# Redesigning a Minibinder for Quercetin 2,3-Dioxygenase

The target is quercetin 2,3-dioxygenase from Streptomyces, and the binder is a 65-residue minibinder.

Target sequence: MTLAYLAQREQQQKLEWLDGGTFSVLLGKDATEGKLTVGRFDVPRGEAPPFHLHTREDEVFLLVKGTAVVWCGEEEHELGEGGIVYLPRGIPHSYRITSERADLLMIATPGGIEGMFRHAGRDLATPRPEDFEISPSLLAEAAGLYGNIVVGPPR

Starting binder: KMTIEELIKLLKESGKYAYILNFLVSEYIWTNDDYTKEDFEELKSGVKDEKAKSEIQEIIDVLFK

Predicted complex (target, then binder):
Amino acid sequence: MTLAYLAQREQQQKLEWLDGGTFSVLLGKDATEGKLTVGRFDVPRGEAPPFHLHTREDEVFLLVKGTAVVWCGEEEHELGEGGIVYLPRGIPHSYRITSERADLLMIATPGGIEGMFRHAGRDLATPRPEDFEISPSLLAEAAGLYGNIVVGPPR
Amino acid sequence: KMTIEELIKLLKESGKYAYILNFLVSEYIWTNDDYTKEDFEELKSGVKDEKAKSEIQEIIDVLFK
Repeated sequence: MTLAYLAQREQQQKLEWLDGGTFSVLLGKDATEGKLTVGRFDVPRGEAPPFHLHTREDEVFLLVKGTAVVWCGEEEHELGEGGIVYLPRGIPHSYRITSERADLLMIATPGGIEGMFRHAGRDLATPRPEDFEISPSLLAEAAGLYGNIVVGPPR
Repeated sequence: KMTIEELIKLLKESGKYAYILNFLVSEYIWTNDDYTKEDFEELKSGVKDEKAKSEIQEIIDVLFK
């Protein structure tokens, strides 16, 4: 038995997400005794969630590749490649990918938010239903179940 | 009939229906469109959780009777 938790890329769960993007679970809460979740987005230009806040976790984004604009409360910030942003719980935030594609590392503490992506997304290891869609209803349910509150449209 | 703004306020004050609130804000608040019974039927059919379906039905029963 190893003391460390290890997941090679091939072992990481990958989920179909909005707008042709994917969300990968690198470290789920079970791997970290609930201390944190680490995920990774691979998403196209224009990816932008609605303006929302988290009630359960703080969030960090590290922009591995690409560029984005980030909003947190009344602030607007440009995030470049290698840049990092801390998004505290309870404060509304959003982002928009401005490069052709972006690769973002997401860290959330405490862990658990991957459940939202599992609820609404589709595991790439499973056959895709012909009519698969992350509908507004399904996304609203997933967000609510995991303590995320939508407060406005995407910017 | 209750306006969408009044409904959102009531749902916020209840503290109980976060996913319904998320749906309404995401789809309707900035369009100023009225909601319909069919909108709630579609929400109910689109969620996975049986408790969520039951809660939506309670809202339908209250709003559209």

Every structure and outcome here is computed, not measured, so real binding could turn out differently.

## Helix 2, helix 3 and the loop after them

Problem: Is Y19K + E42N + G46H likely to be harmful to predicted binding?

Solution: Yes, likely harmful; the candidate is predicted to bind worse than the starting design. A losing candidate's mutations are all dropped, and a winner's are all kept. In helix 2, the binder's Y19 lightly touches the target's A140, E141 and G144. In helix 3, E42 grazes S137 and G46 grazes S135, S137 and L138. The model finds no reliable placement for the variant, so its new contacts can't be read. Histidine's bulk in place of glycine may be part of the trouble.

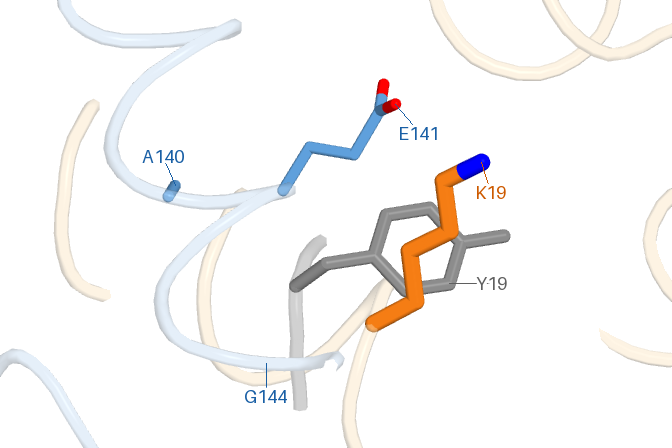
Y19K near target residues A140, E141 and G144, with the old side chain in gray, the new one in orange and the target in blue. Throughout, dashed lines are the polar contacts of just the one model drawn; only those that persist from model to model count as bonds in the text.

Problem: Does F23L + L43Q + K48E confer improved recognition of the target?

Solution: No, predicted recognition worsens. F23 (helix 2) sits against the target's P136, and L43 (helix 3) against S137. K48, in the loop, uses its side chain to hydrogen-bond the backbone of H119, while its own backbone bonds to E141. The variant has no trustworthy pose. K48E also reverses a charge close to the target's acidic E141, a plausible source of repulsion.

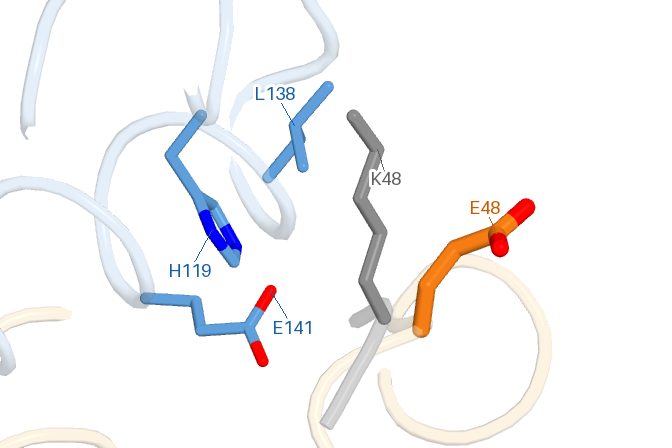
K48E, laid onto the earlier design's pose, near target residues H119, L138 and E141.

Problem: How would you characterise the predicted impact of Y19I + N22I + G46Y + A52K on the bound state?

Solution: It is destabilised, and the starting design remains the running best. N22, in the middle of helix 2, rests on A140 and V150, and its side chain hydrogen-bonds the backbone of N148 and V150. A52, in helix 4, only brushes E141. No dependable arrangement emerges for the variant. Isoleucine cannot make N22's side-chain hydrogen bonds, which probably counts against it.

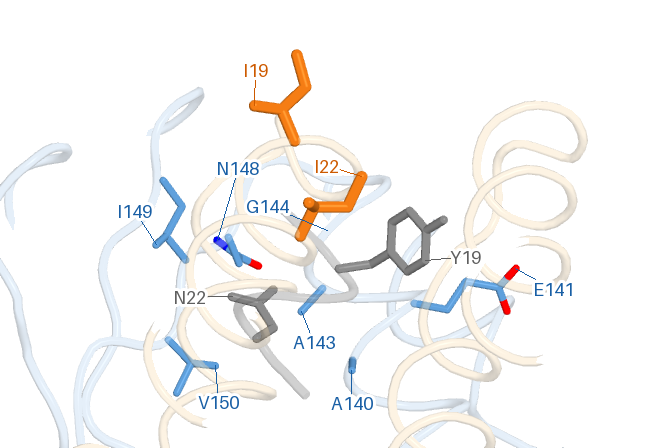
N22I and Y19I, laid onto the earlier design's pose, near target residues A140, E141, G144, N148 and V150.

Problem: In what direction, if any, would N22W + W30I + V47H + D49R move predicted binding?

Solution: Downward. Besides losing N22, the candidate replaces W30, which lies against G152 and P153 from helix 2, and V47, a loop residue touching E141. Loop residue D49 bonds to E141 through its backbone but holds its negative charge near that acid. D49R removes the clash of charges, yet the model cannot place the whole variant confidently. Tryptophan, like isoleucine, cannot simply stand in for N22's polar side chain, a likely handicap.

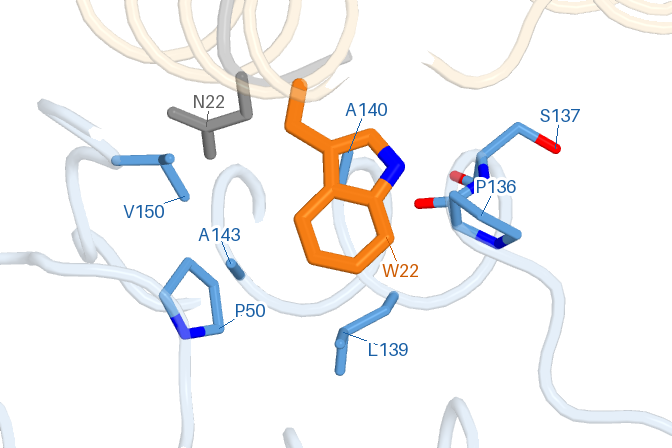
N22W near target residues P136, A140, A143 and V150.

Problem: A colleague thinks the F23M + L43M + K48E + D49G candidate is predicted to bind more poorly than the running best. Is that so?

Solution: Yes, your colleague's reading matches the prediction. F23 and L43 lose their contacts with P136 and S137 as originally modelled, and the loop loses K48's link to H119. Nothing can be said about replacements, because the pose is unreliable. Again, a glutamate at 48 probably sits badly near E141. D49G takes away one negative charge while K48E adds another.

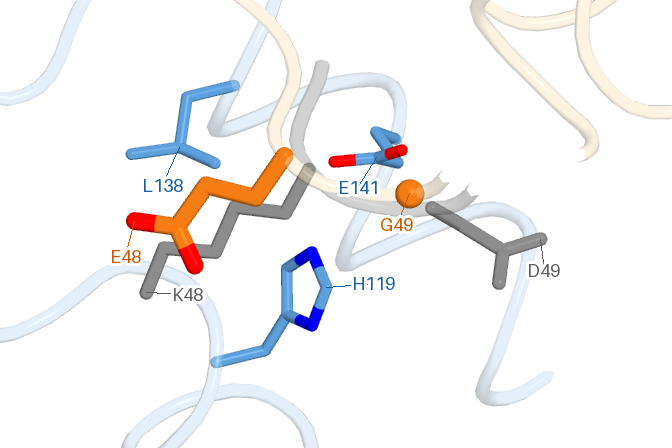
K48E and D49G near target residues H119, L138 and E141.

## The helix 2 face and the E141 side

Problem: Is A18Q + F23Y + V25I likely to be harmful to predicted binding?

Solution: No, likely beneficial, and by a large margin. All three helix 2 mutations carry forward. A18 only grazed G144, whereas Q18 reaches I149. Y23 keeps F23's contact with P136 and adds S137 and A140. I25 touches V150 and G152, where V25 touched V150 and V151. Elsewhere, Y28 gains P153 as W30 loses it. The larger side chains at 18 and 23 plausibly cover more of the target, though the three effects can't be separated.

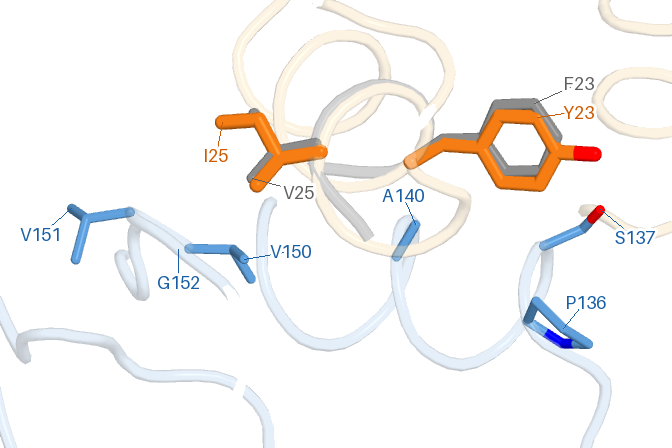
V25I and F23Y near target residues P136, S137, A140, V150, V151 and G152.

Problem: Does K12E + Y19A + D49T + A52V confer improved recognition of the target?

Solution: Yes, predicted recognition improves, and these four mutations join the running best. T49 keeps D49's backbone bond to E141, adds a side-chain hydrogen bond and packs against the same residue. This also removes a negative charge from beside E141, a likely benefit. A19 and V52 now rest on E141 too. Q18 gains G144 and V47 gains S137, while E42 loses a backbone bond to S137. Position 12, in helix 1, has no steady target contact before or after.

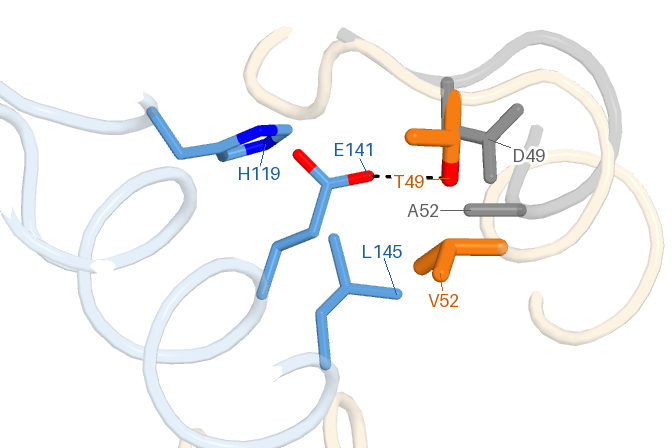
D49T and A52V near target residues H119, E141 and L145.

## Polar anchors, helix 3 and helix 4

Problem: How would you characterise the predicted impact of Q18L + L43K + V47H + K48N on the bound state?

Solution: It is strongly destabilised. Q18 had been touching G144 and I149, L43 had been on S137, and V47 had been on S137 and E141. K48 had been holding H119's backbone. The model gives no secure pose in which to trace their replacements. Asparagine is shorter than lysine and uncharged, so it may fail to replace K48's reach.

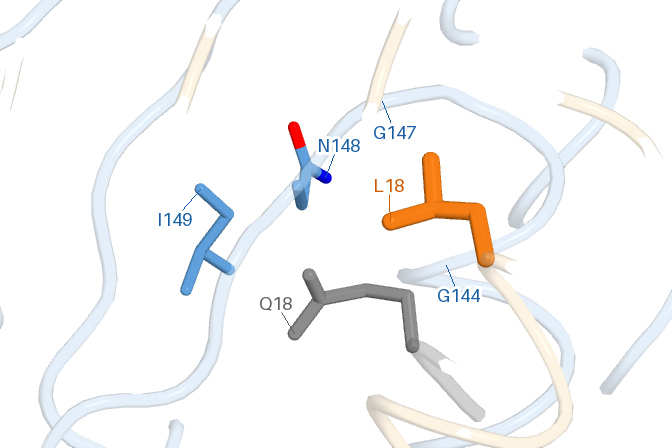
Q18L near target residues G144, N148 and I149.

Problem: In what direction, if any, would N22H + L43F + K48I move predicted binding?

Solution: Downward, by a wide margin. This candidate changes both side chains that bond to the target's backbone from helix 2 and the loop: N22, at N148 and V150, and K48, at H119. The resulting pose is too uncertain to interpret. Isoleucine at 48 has no polar group with which to renew the H119 bond, a probable cost. Histidine at 22 is polar, but that doesn't rescue the combination.

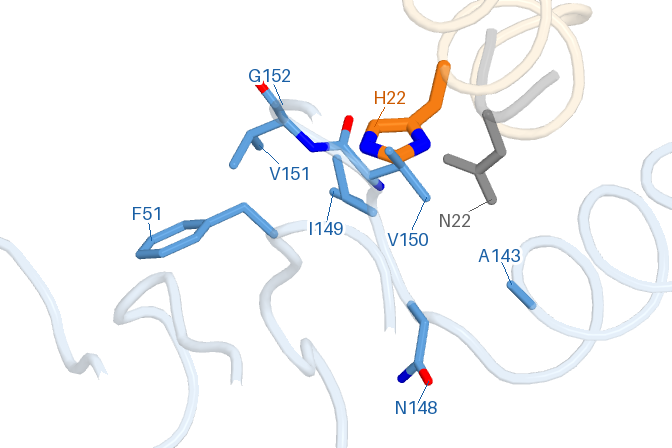
N22H, laid onto the earlier design's pose, near target residues N148, I149, V150 and G152.

Problem: A colleague thinks the E27R + G46L + V52Y candidate is predicted to bind more poorly than the running best. Do you agree?

Solution: Yes, and the predicted loss is large. E27, in helix 2, lies against P136; G46 makes slight contact with S135, S137 and L138; V52, in helix 4, sits on E141. None of the new contacts can be assigned with confidence. Like histidine and tyrosine before it, leucine at 46 is far bulkier than glycine and may crowd this spot.

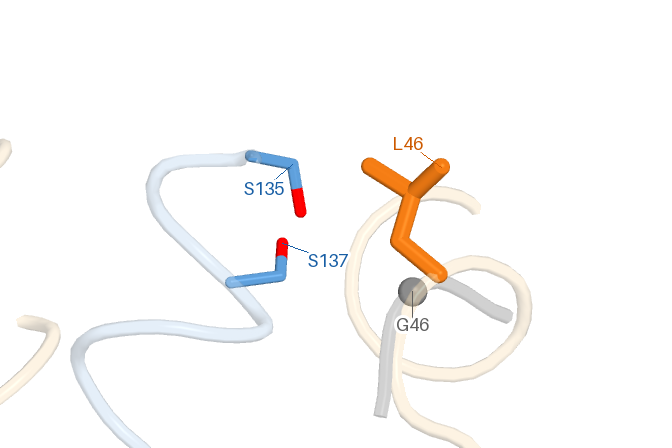
G46L, laid onto the earlier design's pose, near target residues S135 and S137.

## The helix 2 face again

Problem: Is A19M + Y23L + I25F likely to be harmful to predicted binding?

Solution: Yes, likely very harmful, although this pose can be read. M19 keeps E141 and adds G144 and L145, and E27 gains a side-chain bond to S137's backbone. Against that, L23 loses P136 and F25 loses G152. Nearby, Q18 drops G144, N22 drops A140 and L43 drops S137. The larger side chains may disturb their neighbours, so extra contact at 19 doesn't pay for the set.

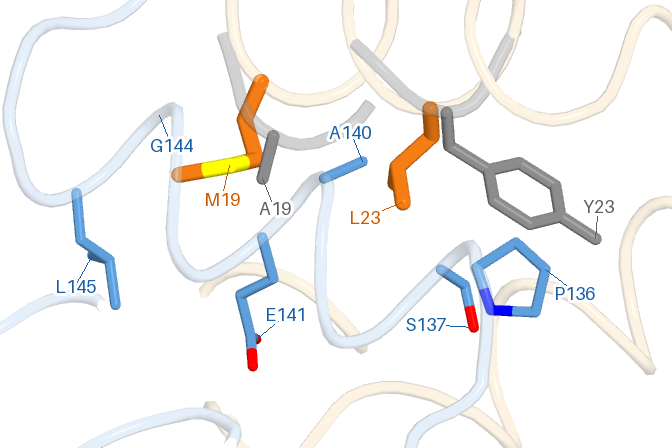
A19M and Y23L near target residues P136, S137, A140, E141, G144 and L145.

Problem: Does Q18A + N22Q + Y23F + I25V confer improved recognition of the target?

Solution: No, predicted recognition worsens greatly. A18 keeps G144 but loses I149. Q22 still bonds to N148's backbone, but not to V150's. F23 and V25 are left with only faint contact, at A140 and V150. E27 loses P136 and T49 no longer packs on E141, while I29 gains G152 and P153. The smaller side chains at 18 and 25 probably cover too little.

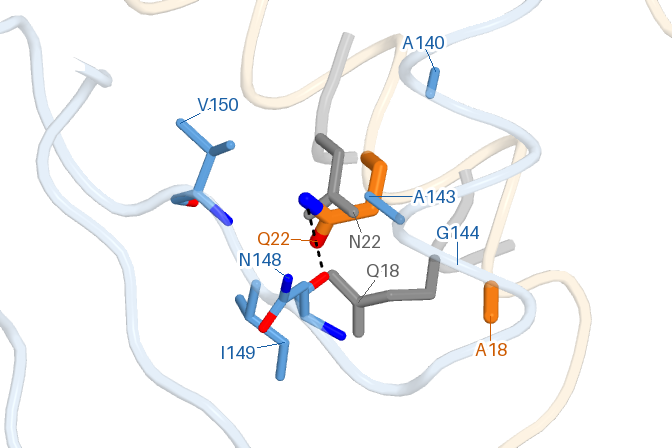
N22Q and Q18A near target residues A140, G144, N148, I149 and V150.

Problem: How would you characterise the predicted impact of Y23F + K48E + T49V on the bound state?

Solution: It is severely destabilised. F23 keeps A140 but loses P136 and S137. E48 and V49 have no lasting target contact, so the loop gives up its bonds to H119 and E141. Valine has no side-chain hydrogen-bonding group to replace threonine's, and that probably contributes.

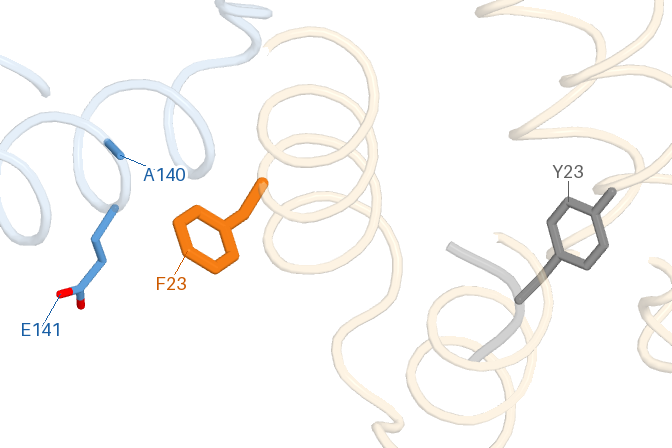
Y23F near target residues A140 and E141, with the old binder laid onto the new pose.

Problem: In what direction, if any, would E27K + V47R + V52R move predicted binding?

Solution: Sharply downward. E27 had rested on P136, V47 on S137 and E141, and V52 on E141. Positive charges might be expected to suit E141, yet the model offers no convincing pose. Charge attraction alone apparently doesn't make up for what the set loses, and the contacts don't say which mutation matters most.

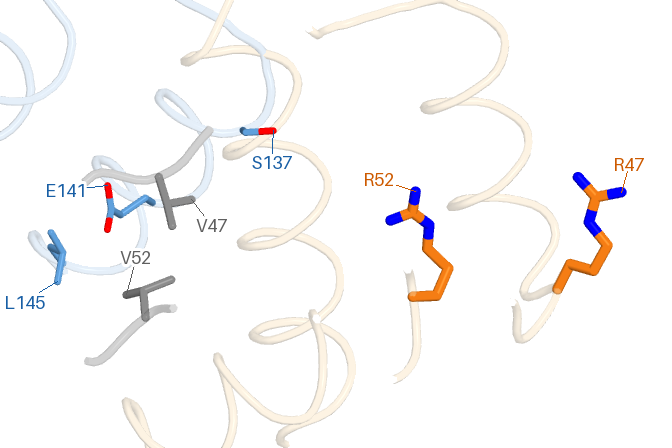
V47R and V52R, laid onto the earlier design's pose, near target residues S137, E141 and L145.

Problem: A colleague thinks the A19W + Y23F + I25M + E27K candidate is predicted to bind more poorly than the running best. What is your opinion?

Solution: I agree, and the predicted gap is large. W19 touches only E141, just as the much smaller A19 did. F23 retains A140 alone, M25 loses G152 but keeps V150 and V151, and K27 has no steady contact. T49 also stops packing on E141. Losing tyrosine's polar group may weaken the fit near S137.

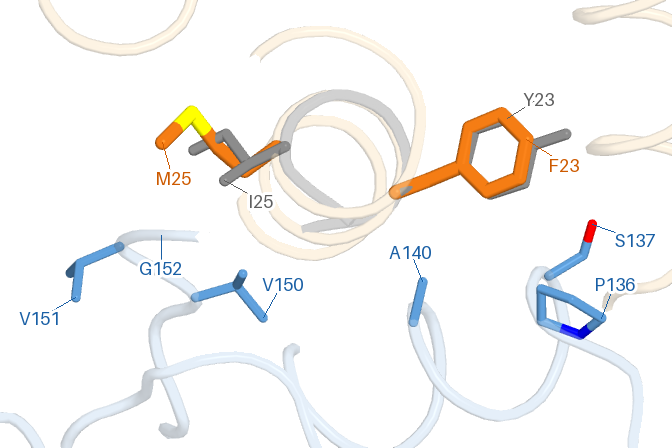
Y23F and I25M near target residues P136, S137, A140, V150, V151 and G152.

## Helix 3, helix 4 and the far end of helix 2

Problem: Is E42D + L43E + V52R likely to be harmful to predicted binding?

Solution: Yes, likely very harmful. In helix 3, E42 barely meets S137, while L43 packs there more firmly; V52 covers part of E141 from helix 4. The variant's placement is too doubtful to show what replaces them. L43E swaps a nonpolar side chain for a charged one, which probably costs packing.

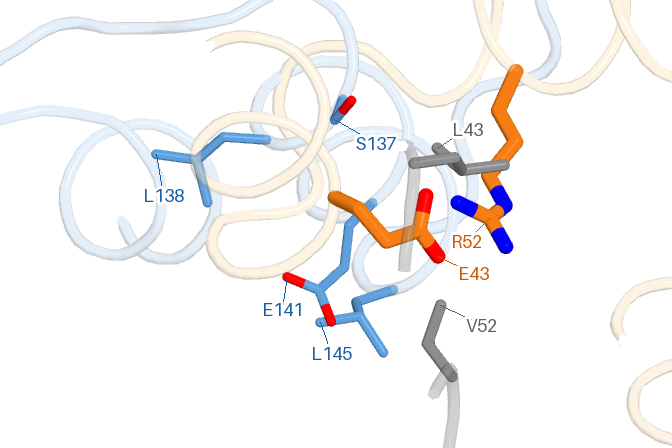
V52R and L43E, laid onto the earlier design's pose, near target residues S137, L138, E141 and L145.

Problem: Does N22G + Y23F + S26I + K48Q confer improved recognition of the target?

Solution: No, predicted recognition is much worse. Glycine has no side chain to make N22's bonds to N148 and V150, a likely loss. Y23's contacts with P136, S137 and A140, and K48's hold on H119, are also put at risk. S26, further along helix 2, only skims P50 and V150. With no settled pose, its isoleucine replacement can't be judged.

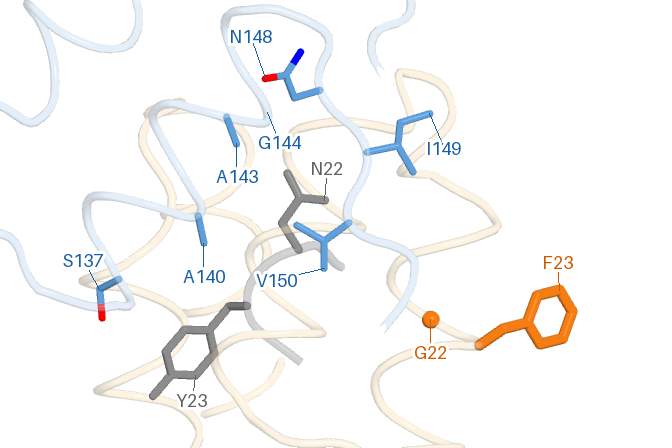
N22G and Y23F, laid onto the earlier design's pose, near target residues S137, A140, N148, I149 and V150.

Problem: How would you characterise the predicted impact of S26G + Y28F + T31E on the bound state?

Solution: It is stabilised, and all three helix 2 mutations are kept. G26 makes faint contact with V150, G152, P153 and P154, where S26 grazed P50 and V150. Positions 28 and 31 have no steady target contact before or after. These small changes don't clearly explain the gain.

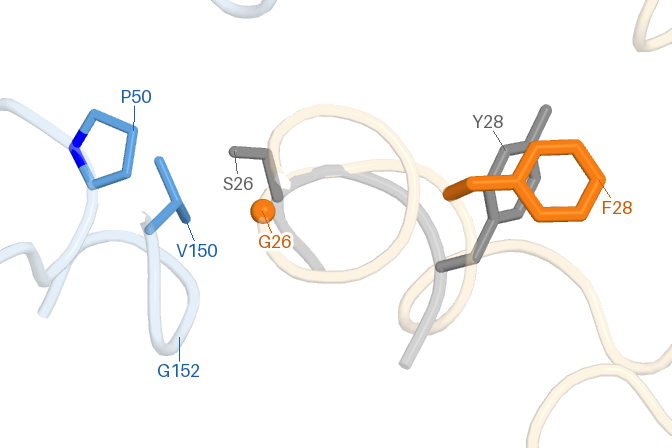
S26G and Y28F near target residues P50, V150 and G152.

This last candidate is the overall best, predicted to bind far better than the starting design.

Final binder: KMTIEELIKLLEESGKYQAILNYLIGEFIWENDDYTKEDFEELKSGVKTEKVKSEIQEIIDVLFK

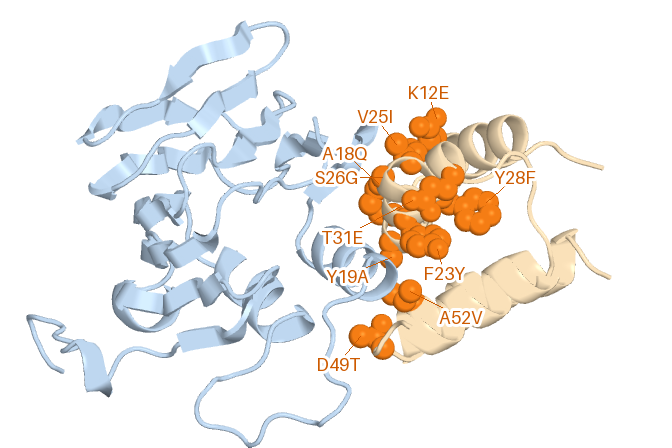
The whole final complex, with the target in pale blue, the binder in pale orange and the side chains that differ from the start as orange spheres.

## What this target wants from a binder

Every candidate combines several mutations, so these lessons describe what the predictions favor, not proven single effects.

Helix 2 carries much of the interface. N22 is best left alone: its side chain bonds to the backbone of A140, N148 and V150 in the final model, and no replacement tried there appears in a winner. Position 23 favors tyrosine against P136 and S137, and 25 favors isoleucine against V150 and V151. Glutamine at 18 covers G144 and I149, while small alanine suits 19, beside E141. Keep E27 near P136 and W30 near P153.

In the loop, K48 deserves protection for its bond to H119's backbone; acidic, shorter and nonpolar replacements all appear in losing sets. T49 suits E141 by bonding without adding a negative charge. V47 and V52 give modest nonpolar cover there, and arginine at either appears only in losers.

In helix 3, keep L43 against S137 and keep G46 small. Above all, avoid acids beside E141, bulk at 46 and trading away the polar anchors for greasy surface.